Minibinder design against a plant pyrroline-5-carboxylate reductase dimerisation domain-containing protein

The starting design was a 64-residue minibinder with two helices and two strands, set against the pyrroline-5-carboxylate reductase dimerisation domain-containing protein of Mesangiospermae, possibly a single domain of it.

Starting design: SRAQELAEKIIEVLEEKGDELDVSEEDYDWVIDNLKEFKEENKDDDDDSAQLLFRIKDITVLVV

Target: MPNTPSAVGQAASVISLGGTATEEDGLLMDSLFGAIGRTWRANEKMFDAVSGVSGSVPAYIFMAIEALADGGVAAGLPRDLAAGLAAQTVLGAATMVVNTGKHPGQLKDDVASAGGTTIAAIHELEKGGFRGVLMNAVVAAANRSKEFSKK

Modelled complex:
């Protein structure tokens, strides 16, 4: 049973080439790890920050999906329906960002009609400091990763 | 373990697509040997970490 993004072909792999590695070596790694997801090139100094963005994020995305489903149940949905809708919606939103290359803020505006339910929900999230909470979680994970790297 | 699953998946990719990737015989054998060594080194590891650090020669790959 899949329990990581790589198990479902959605891994994020970040490749760092050392001084003796060639671009051909990098292209080989791009192709190999591209089979389990997407690849990027970055300096190894960035790896703690990468870990903060991608290494720990699946766990609190699972938490976010759970919270959306709980909200749906609170709003009157049966659990199975709420859970399915929550997971599919998160998948759809992430897929739109990846596939279109559009700024997430633009995609957000495109679905937030004047006076509608979406902008009302966004306002609740802003009152709760939603963006700051996520930023802080990423930074905390990156800092924790730095502590392990110094061993 | 996740390390074993990762190594096995990448070995499969190289075995299936090695010719298409224009990989020299030396690089092919070397990558396979390193992946098998990585897998053996982690065979008894129950760690299901969300990320894995894989090193081969002067290349480091962080899988998340």

The binder's second strand paired with the target's strand through backbone hydrogen bonds to target Ala12, Val14 and Ser16, and the preceding loop met target Gly18 to Thr20. The binder's first helix lay against target Leu32, Phe33, Ala35 and Ile36. All structures and binding outcomes here were computed, and none was measured.

Each candidate was compared with the parent sequence, meaning the best design up to that point. Substitutions always refer to the binder.

1. Ala50Pro made no appreciable difference to predicted binding. In the loop before the first strand, proline sat against target Gly55, which alanine had only grazed. Binder Val13 and Leu21 lost their contacts with target Leu32 and Ser31, respectively. The parent sequence was kept.

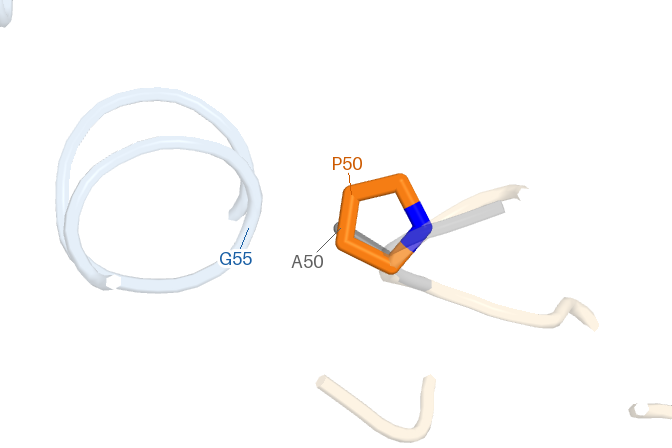
Ala50Pro beside target Gly55, with the old side chain in gray, the new one in orange and target residues in blue. In every panel, a dashed line is a polar contact in that particular model; only those that persist from model to model count as bonds in the text.

2. Arg2Ala was neutral in the model and was not adopted. Arginine, at the start of the first helix, had rested on target Thr4, which alanine scarcely reached. That contact apparently contributed little.

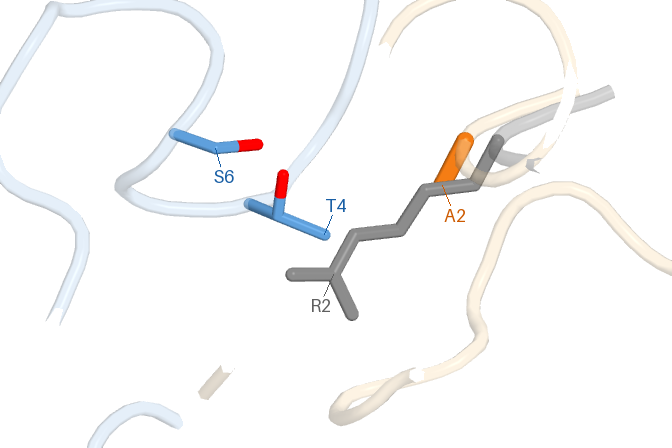
Arg2Ala with target Thr4 and Ser6.

3. Val13Ile + Asp58Gly gave a predicted loss. In the first helix, position 13 shifted from target Leu32 and Ala35 to Ile36. Between the strands, glycine kept the backbone hydrogen bond to target Gly18 but lost aspartate's bonds to target Gly19 and Thr20. Those missing bonds were a plausible cause, though the pair could not establish it.

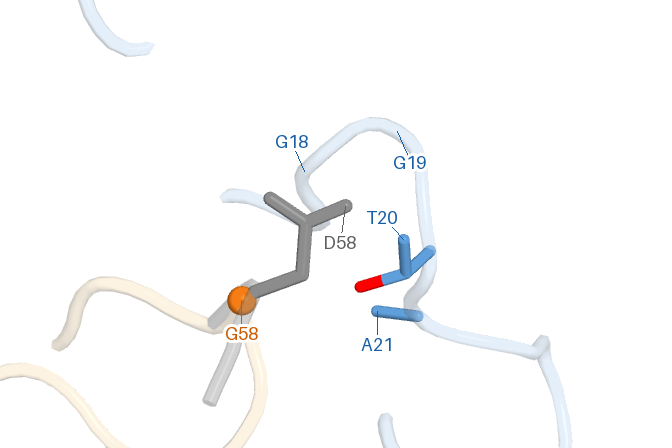
Asp58Gly with target Gly18, Gly19, Thr20 and Ala21.

4. Leu21Gln left the binder less likely to bind, by the model. This loop residue, just after the first helix, moved from target Ser31 to Leu32, while binder Ile10 and Val13 both lost touch with that leucine. A polar amide may have unsettled the hydrophobic packing there.

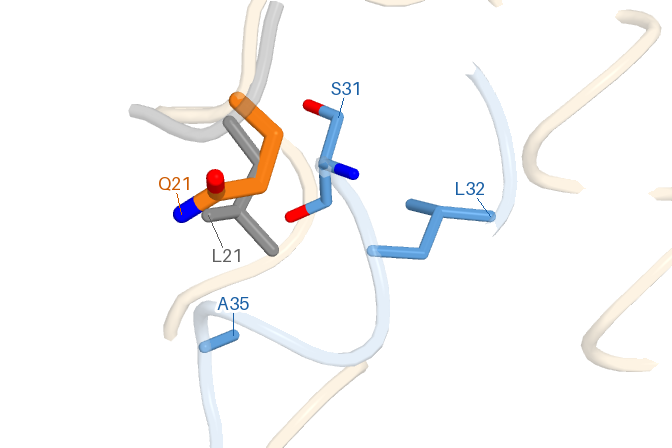
Leu21Gln near target Ser31, Leu32 and Ala35, with the old binder laid onto the new pose.

5. With Thr60Gln, predicted binding stayed level and the parent sequence stood. This second-strand position kept its backbone bond to target Ser16 and its contact with target Phe47. Glutamine added a hydrogen bond to target Glu44, but binder Arg55 lost its salt bridge to that residue, so the changes may have cancelled.

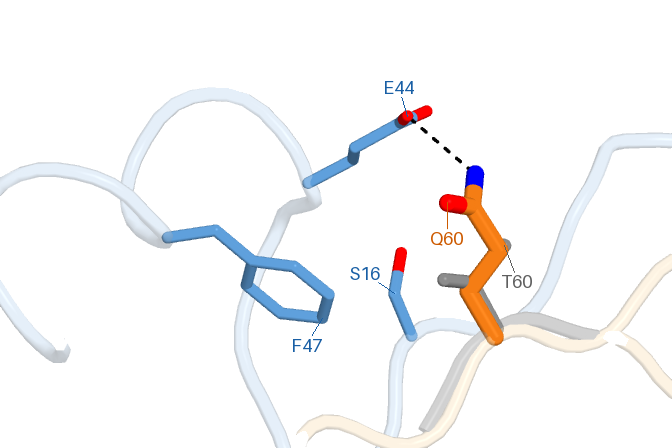
Thr60Gln with target Ser16, Glu44 and Phe47.

6. Leu14Glu + Ala50Val produced a large predicted loss. The model could not place this candidate reliably, so its contacts were unknown. Leu14, in the first helix, had lain against target Leu32, whereas Ala50 had only brushed target Gly55. A charge in a hydrophobic contact seemed the likelier culprit, though neither substitution was tested alone.

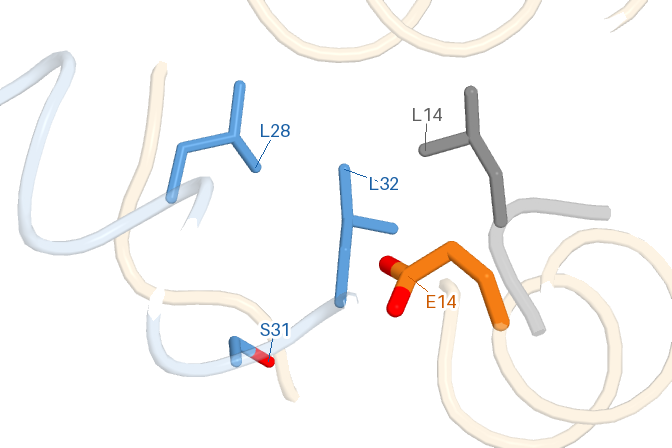
Leu14Glu with target Leu28, Ser31 and Leu32.

7. Arg2Tyr + Ala50His had no clear predicted effect and was set aside. Tyrosine met target Thr4 as arginine had, and histidine stayed at the fringe of target Gly55. Contacts along the first helix were reshuffled, but both substituted positions appeared tolerant.

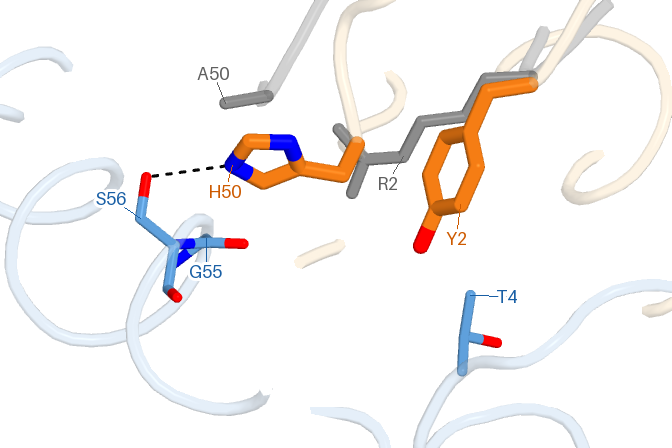
Arg2Tyr + Ala50His near target Thr4, Gly55 and Ser56, with the old binder laid onto the new pose.

8. Thr60Ser + Val64Phe brought a predicted gain and became the parent sequence. Serine hydrogen-bonded to target Glu44 while still meeting target Ser16 and Phe47. At the end of the same strand, phenylalanine kept valine's contacts with target Ala12, Ser54 and Gly55 and also reached target Val50 and Ser51. The ring probably filled the space between the target's strand and helix more fully, but its share could not be separated from serine's.

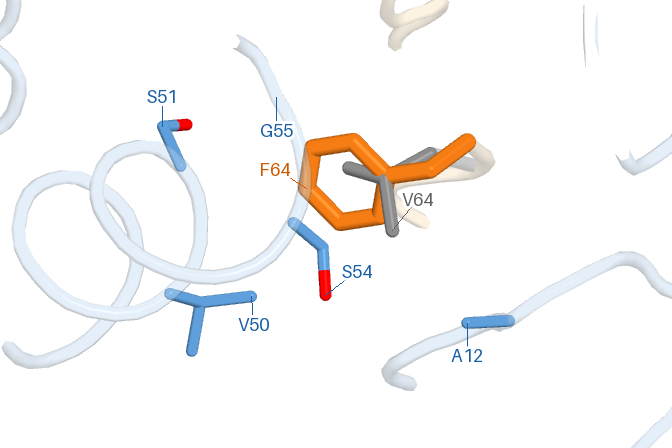
Val64Phe with target Ala12, Val50, Ser51, Ser54 and Gly55.

9. The predicted effect of Glu5Lys + Leu62Glu was strongly negative. Position 5, in the first helix, went from no stable contact to a glancing one with target Met1. Glu62, in the second strand, kept leucine's backbone bond to target Val14 and its contact with target Phe47. The contacts alone did not explain the loss, but burying a carboxylate against a hydrophobic surface was a likely cost.

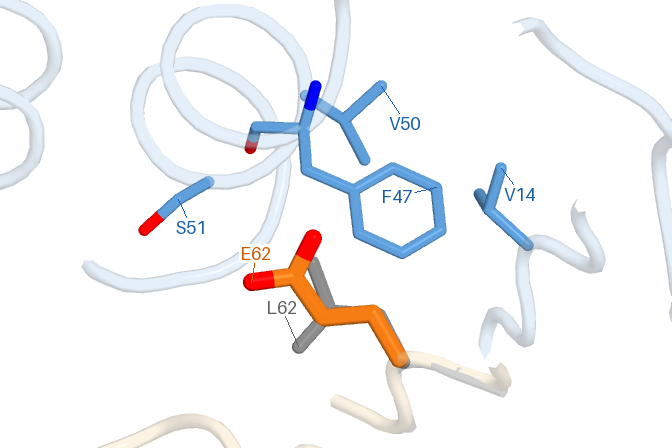
Leu62Glu with target Val14, Phe47, Val50 and Ser51.

10. Leu14Gln caused a large predicted loss. Glutamine still lay against target Leu32 and even hydrogen-bonded to its backbone. The new bond apparently could not make up for removing a hydrophobic side chain from this patch.

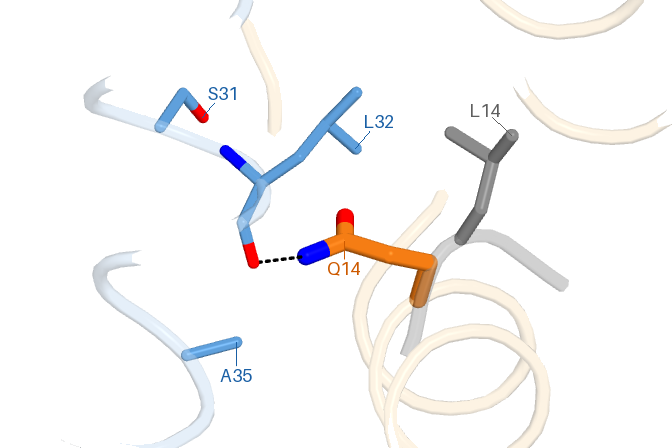
Leu14Gln with target Ser31, Leu32 and Ala35.

11. By the model, Leu21Ile + Asp58Gly was less likely to bind. Isoleucine settled against target Leu32 and Ala35, where leucine had by then been making only faint contact. Glycine again gave up the bonds to target Gly19 and Thr20, and the closer packing at position 21 did not rescue the pair.

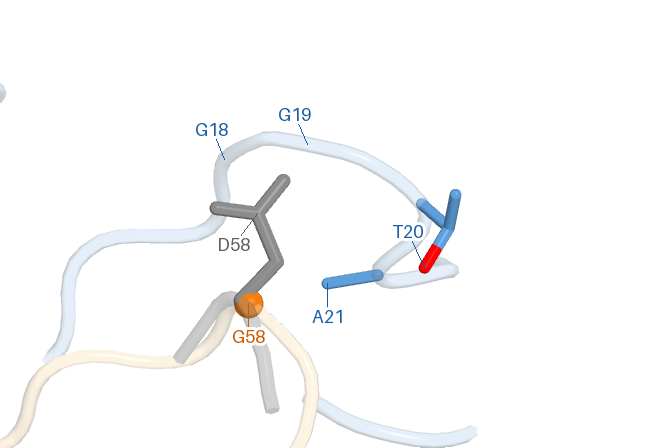
Asp58Gly beside target Gly18, Gly19, Thr20 and Ala21.

12. Ile10Val + Phe64Leu had a negative predicted effect. In the first helix, valine retained target Ile36 but no longer reached target Leu32 or Phe33. Leu64 kept the strand pairing but lost packing with target Ala12, Val50 and Ser51. Both smaller side chains covered less of the target, and either could have been responsible.

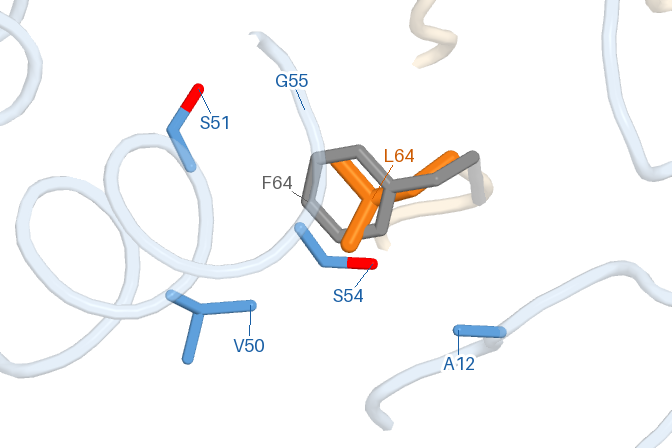
Phe64Leu with target Ala12, Val50, Ser51, Ser54 and Gly55.

13. For Leu14Phe + Val31Ala, the model gave a loss. Position 14 and position 31, in the second helix, touched target Leu32 both before and after, so their contacts offered no explanation. A bulky ring beside a shortened side chain may have fitted that leucine less well.

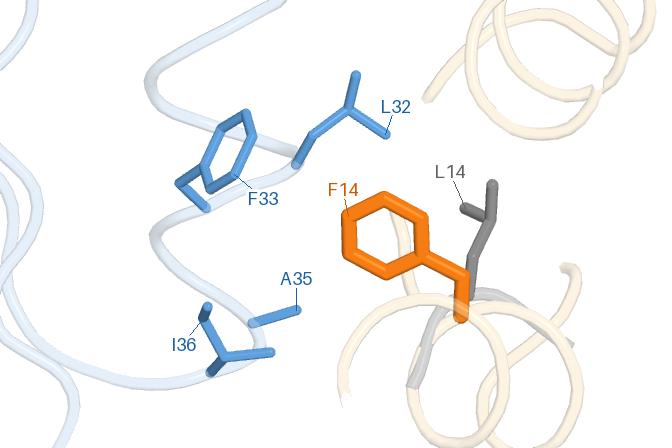
Leu14Phe near target Leu32, Phe33, Ala35 and Ile36, with the old binder laid onto the new pose.

14. Asp58Leu was far less likely to bind, by the model, which found no dependable placement for it. Aspartate had hydrogen-bonded to the backbone of target Gly19 and Thr20 and to the threonine itself. Leucine is similar in size, but its side chain cannot accept hydrogen bonds, which probably left the target's loop without a partner.

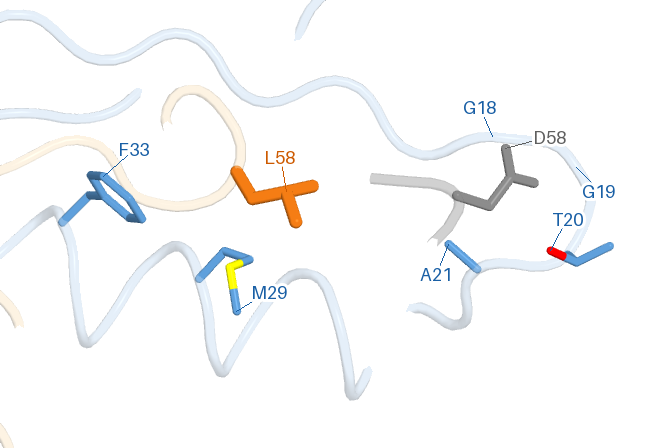
Asp58Leu laid onto the earlier design's pose, with target Gly18 to Ala21, Met29 and Phe33.

15. Leu6Met yielded a predicted gain and was taken as the parent sequence. This first-helix position traded faint contacts with target Phe33 and Ile36 for equally faint ones with target Thr4 and Ser6, which hardly explained the result. Elsewhere, binder Val13 gained target Ile36, Val23 gained target Leu32, and Lys17 hydrogen-bonded to the backbone of target Ala35, while some other helix contacts lapsed. Flexible methionine may have let the helix seat differently.

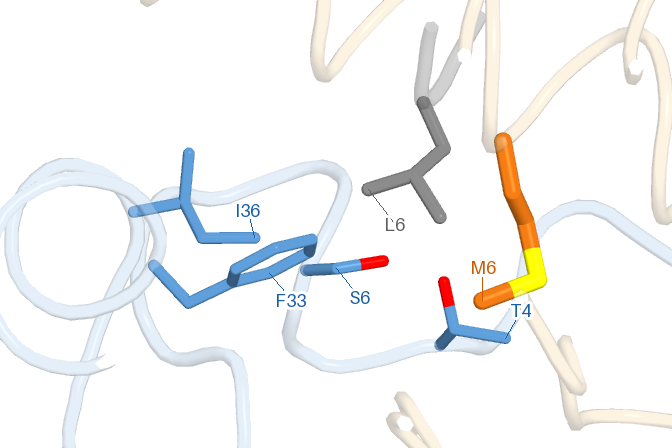
Leu6Met with target Thr4, Ser6, Phe33 and Ile36.

16. Leu14Gln, now alongside Met6, gave a predicted loss. Glutamine stayed against target Leu32, this time without the hydrogen bond. The contacts that binder Val13, Lys17 and Val23 had just acquired disappeared, and some earlier ones returned. The position again seemed to favor leucine over a polar side chain.

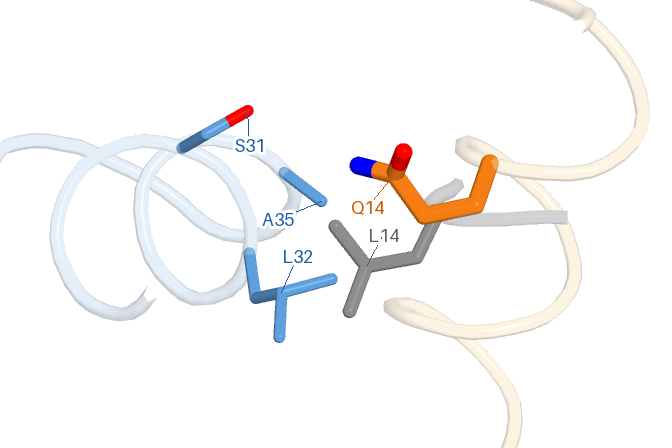
Leu14Gln near target Ser31, Leu32 and Ala35, with the old binder laid onto the new pose.

17. Lys9Ile + Gln51Glu had a negative predicted effect. In the first helix, isoleucine pressed against target Pro2 and Ala7, whereas lysine had only skimmed target Ser6 and Ala7. In the loop before the first strand, Glu51 preserved glutamine's hydrogen bond to target Ser51. Nothing in these contacts accounted for the loss.

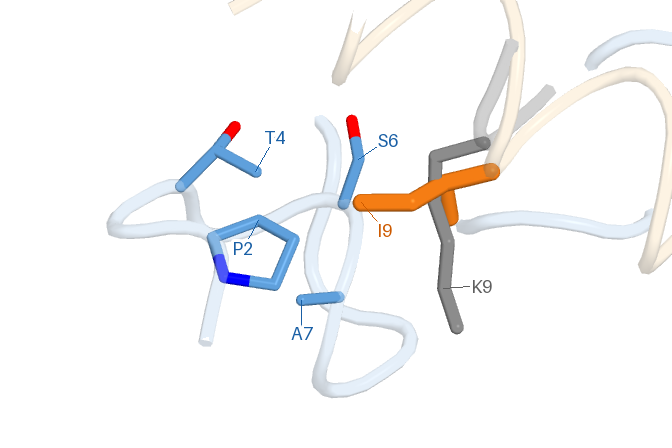
Lys9Ile with target Pro2, Thr4, Ser6 and Ala7.

18. The predicted effect of Tyr28Phe + Gln51Glu was positive, and this became the parent sequence. In the second helix, phenylalanine lay against target Leu32, which tyrosine had hardly reached; losing the hydroxyl may have suited that hydrophobic patch. Glu51 again bonded to target Ser51. Since Gln51Glu also appeared in the previous candidate, its partner substitutions presumably set the two apart, but its own effect remained unknown.

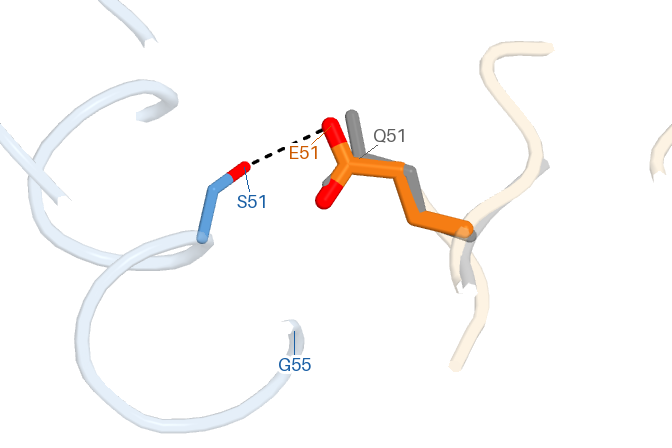
Gln51Glu with target Ser51 and Gly55.

19. Asp58Gly led to a predicted loss. The backbone bond to target Gly18 survived, but the packing against the target's loop and the bonds to its Gly19 and Thr20 did not. Made alone, the substitution showed that removing this side chain was enough to weaken predicted binding.

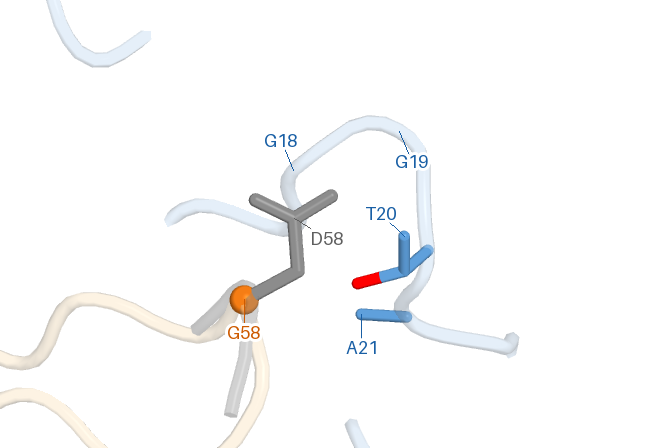
Asp58Gly and the target loop of Gly18, Gly19, Thr20 and Ala21.

The best design overall was candidate 18, carrying Leu6Met + Tyr28Phe + Gln51Glu + Thr60Ser + Val64Phe. It showed a large predicted gain over the start, and its interface was modelled with confidence.

Final design: SRAQEMAEKIIEVLEEKGDELDVSEEDFDWVIDNLKEFKEENKDDDDDSAELLFRIKDISVLVF

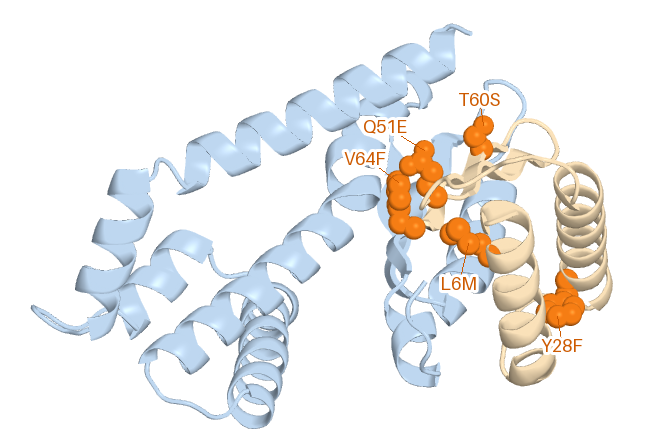
The final complex, with the target in pale blue, the binder in pale orange and side chains that differ from the start as orange spheres.

The predictions favored a binder whose second strand paired with the target's and was held at both ends. At one end, binder Asp58 hydrogen-bonded to the target's Gly18 to Thr20 loop. At the other, the best design had aromatic Phe64 against target Ala12 and Val50 to Gly55. Between them, binder Ser60 bonded to target Glu44, and hydrophobic Leu62 met target Phe47 and Val50.

The predictions also favored hydrophobic cover for target Leu28, Leu32, Phe33 and Ile36, supplied by binder Leu14 together with Ile10, Val13, Val23, Phe28 and Val31. Methionine was preferred to leucine at binder position 6, while positions 2 and 50 seemed permissive. The clearest things to avoid were glycine or leucine at binder position 58 and glutamine at 14 or 21. On the weaker evidence of paired substitutions, the predictions also disfavored a negative charge at 14 or 62 and smaller side chains at 10 or 64.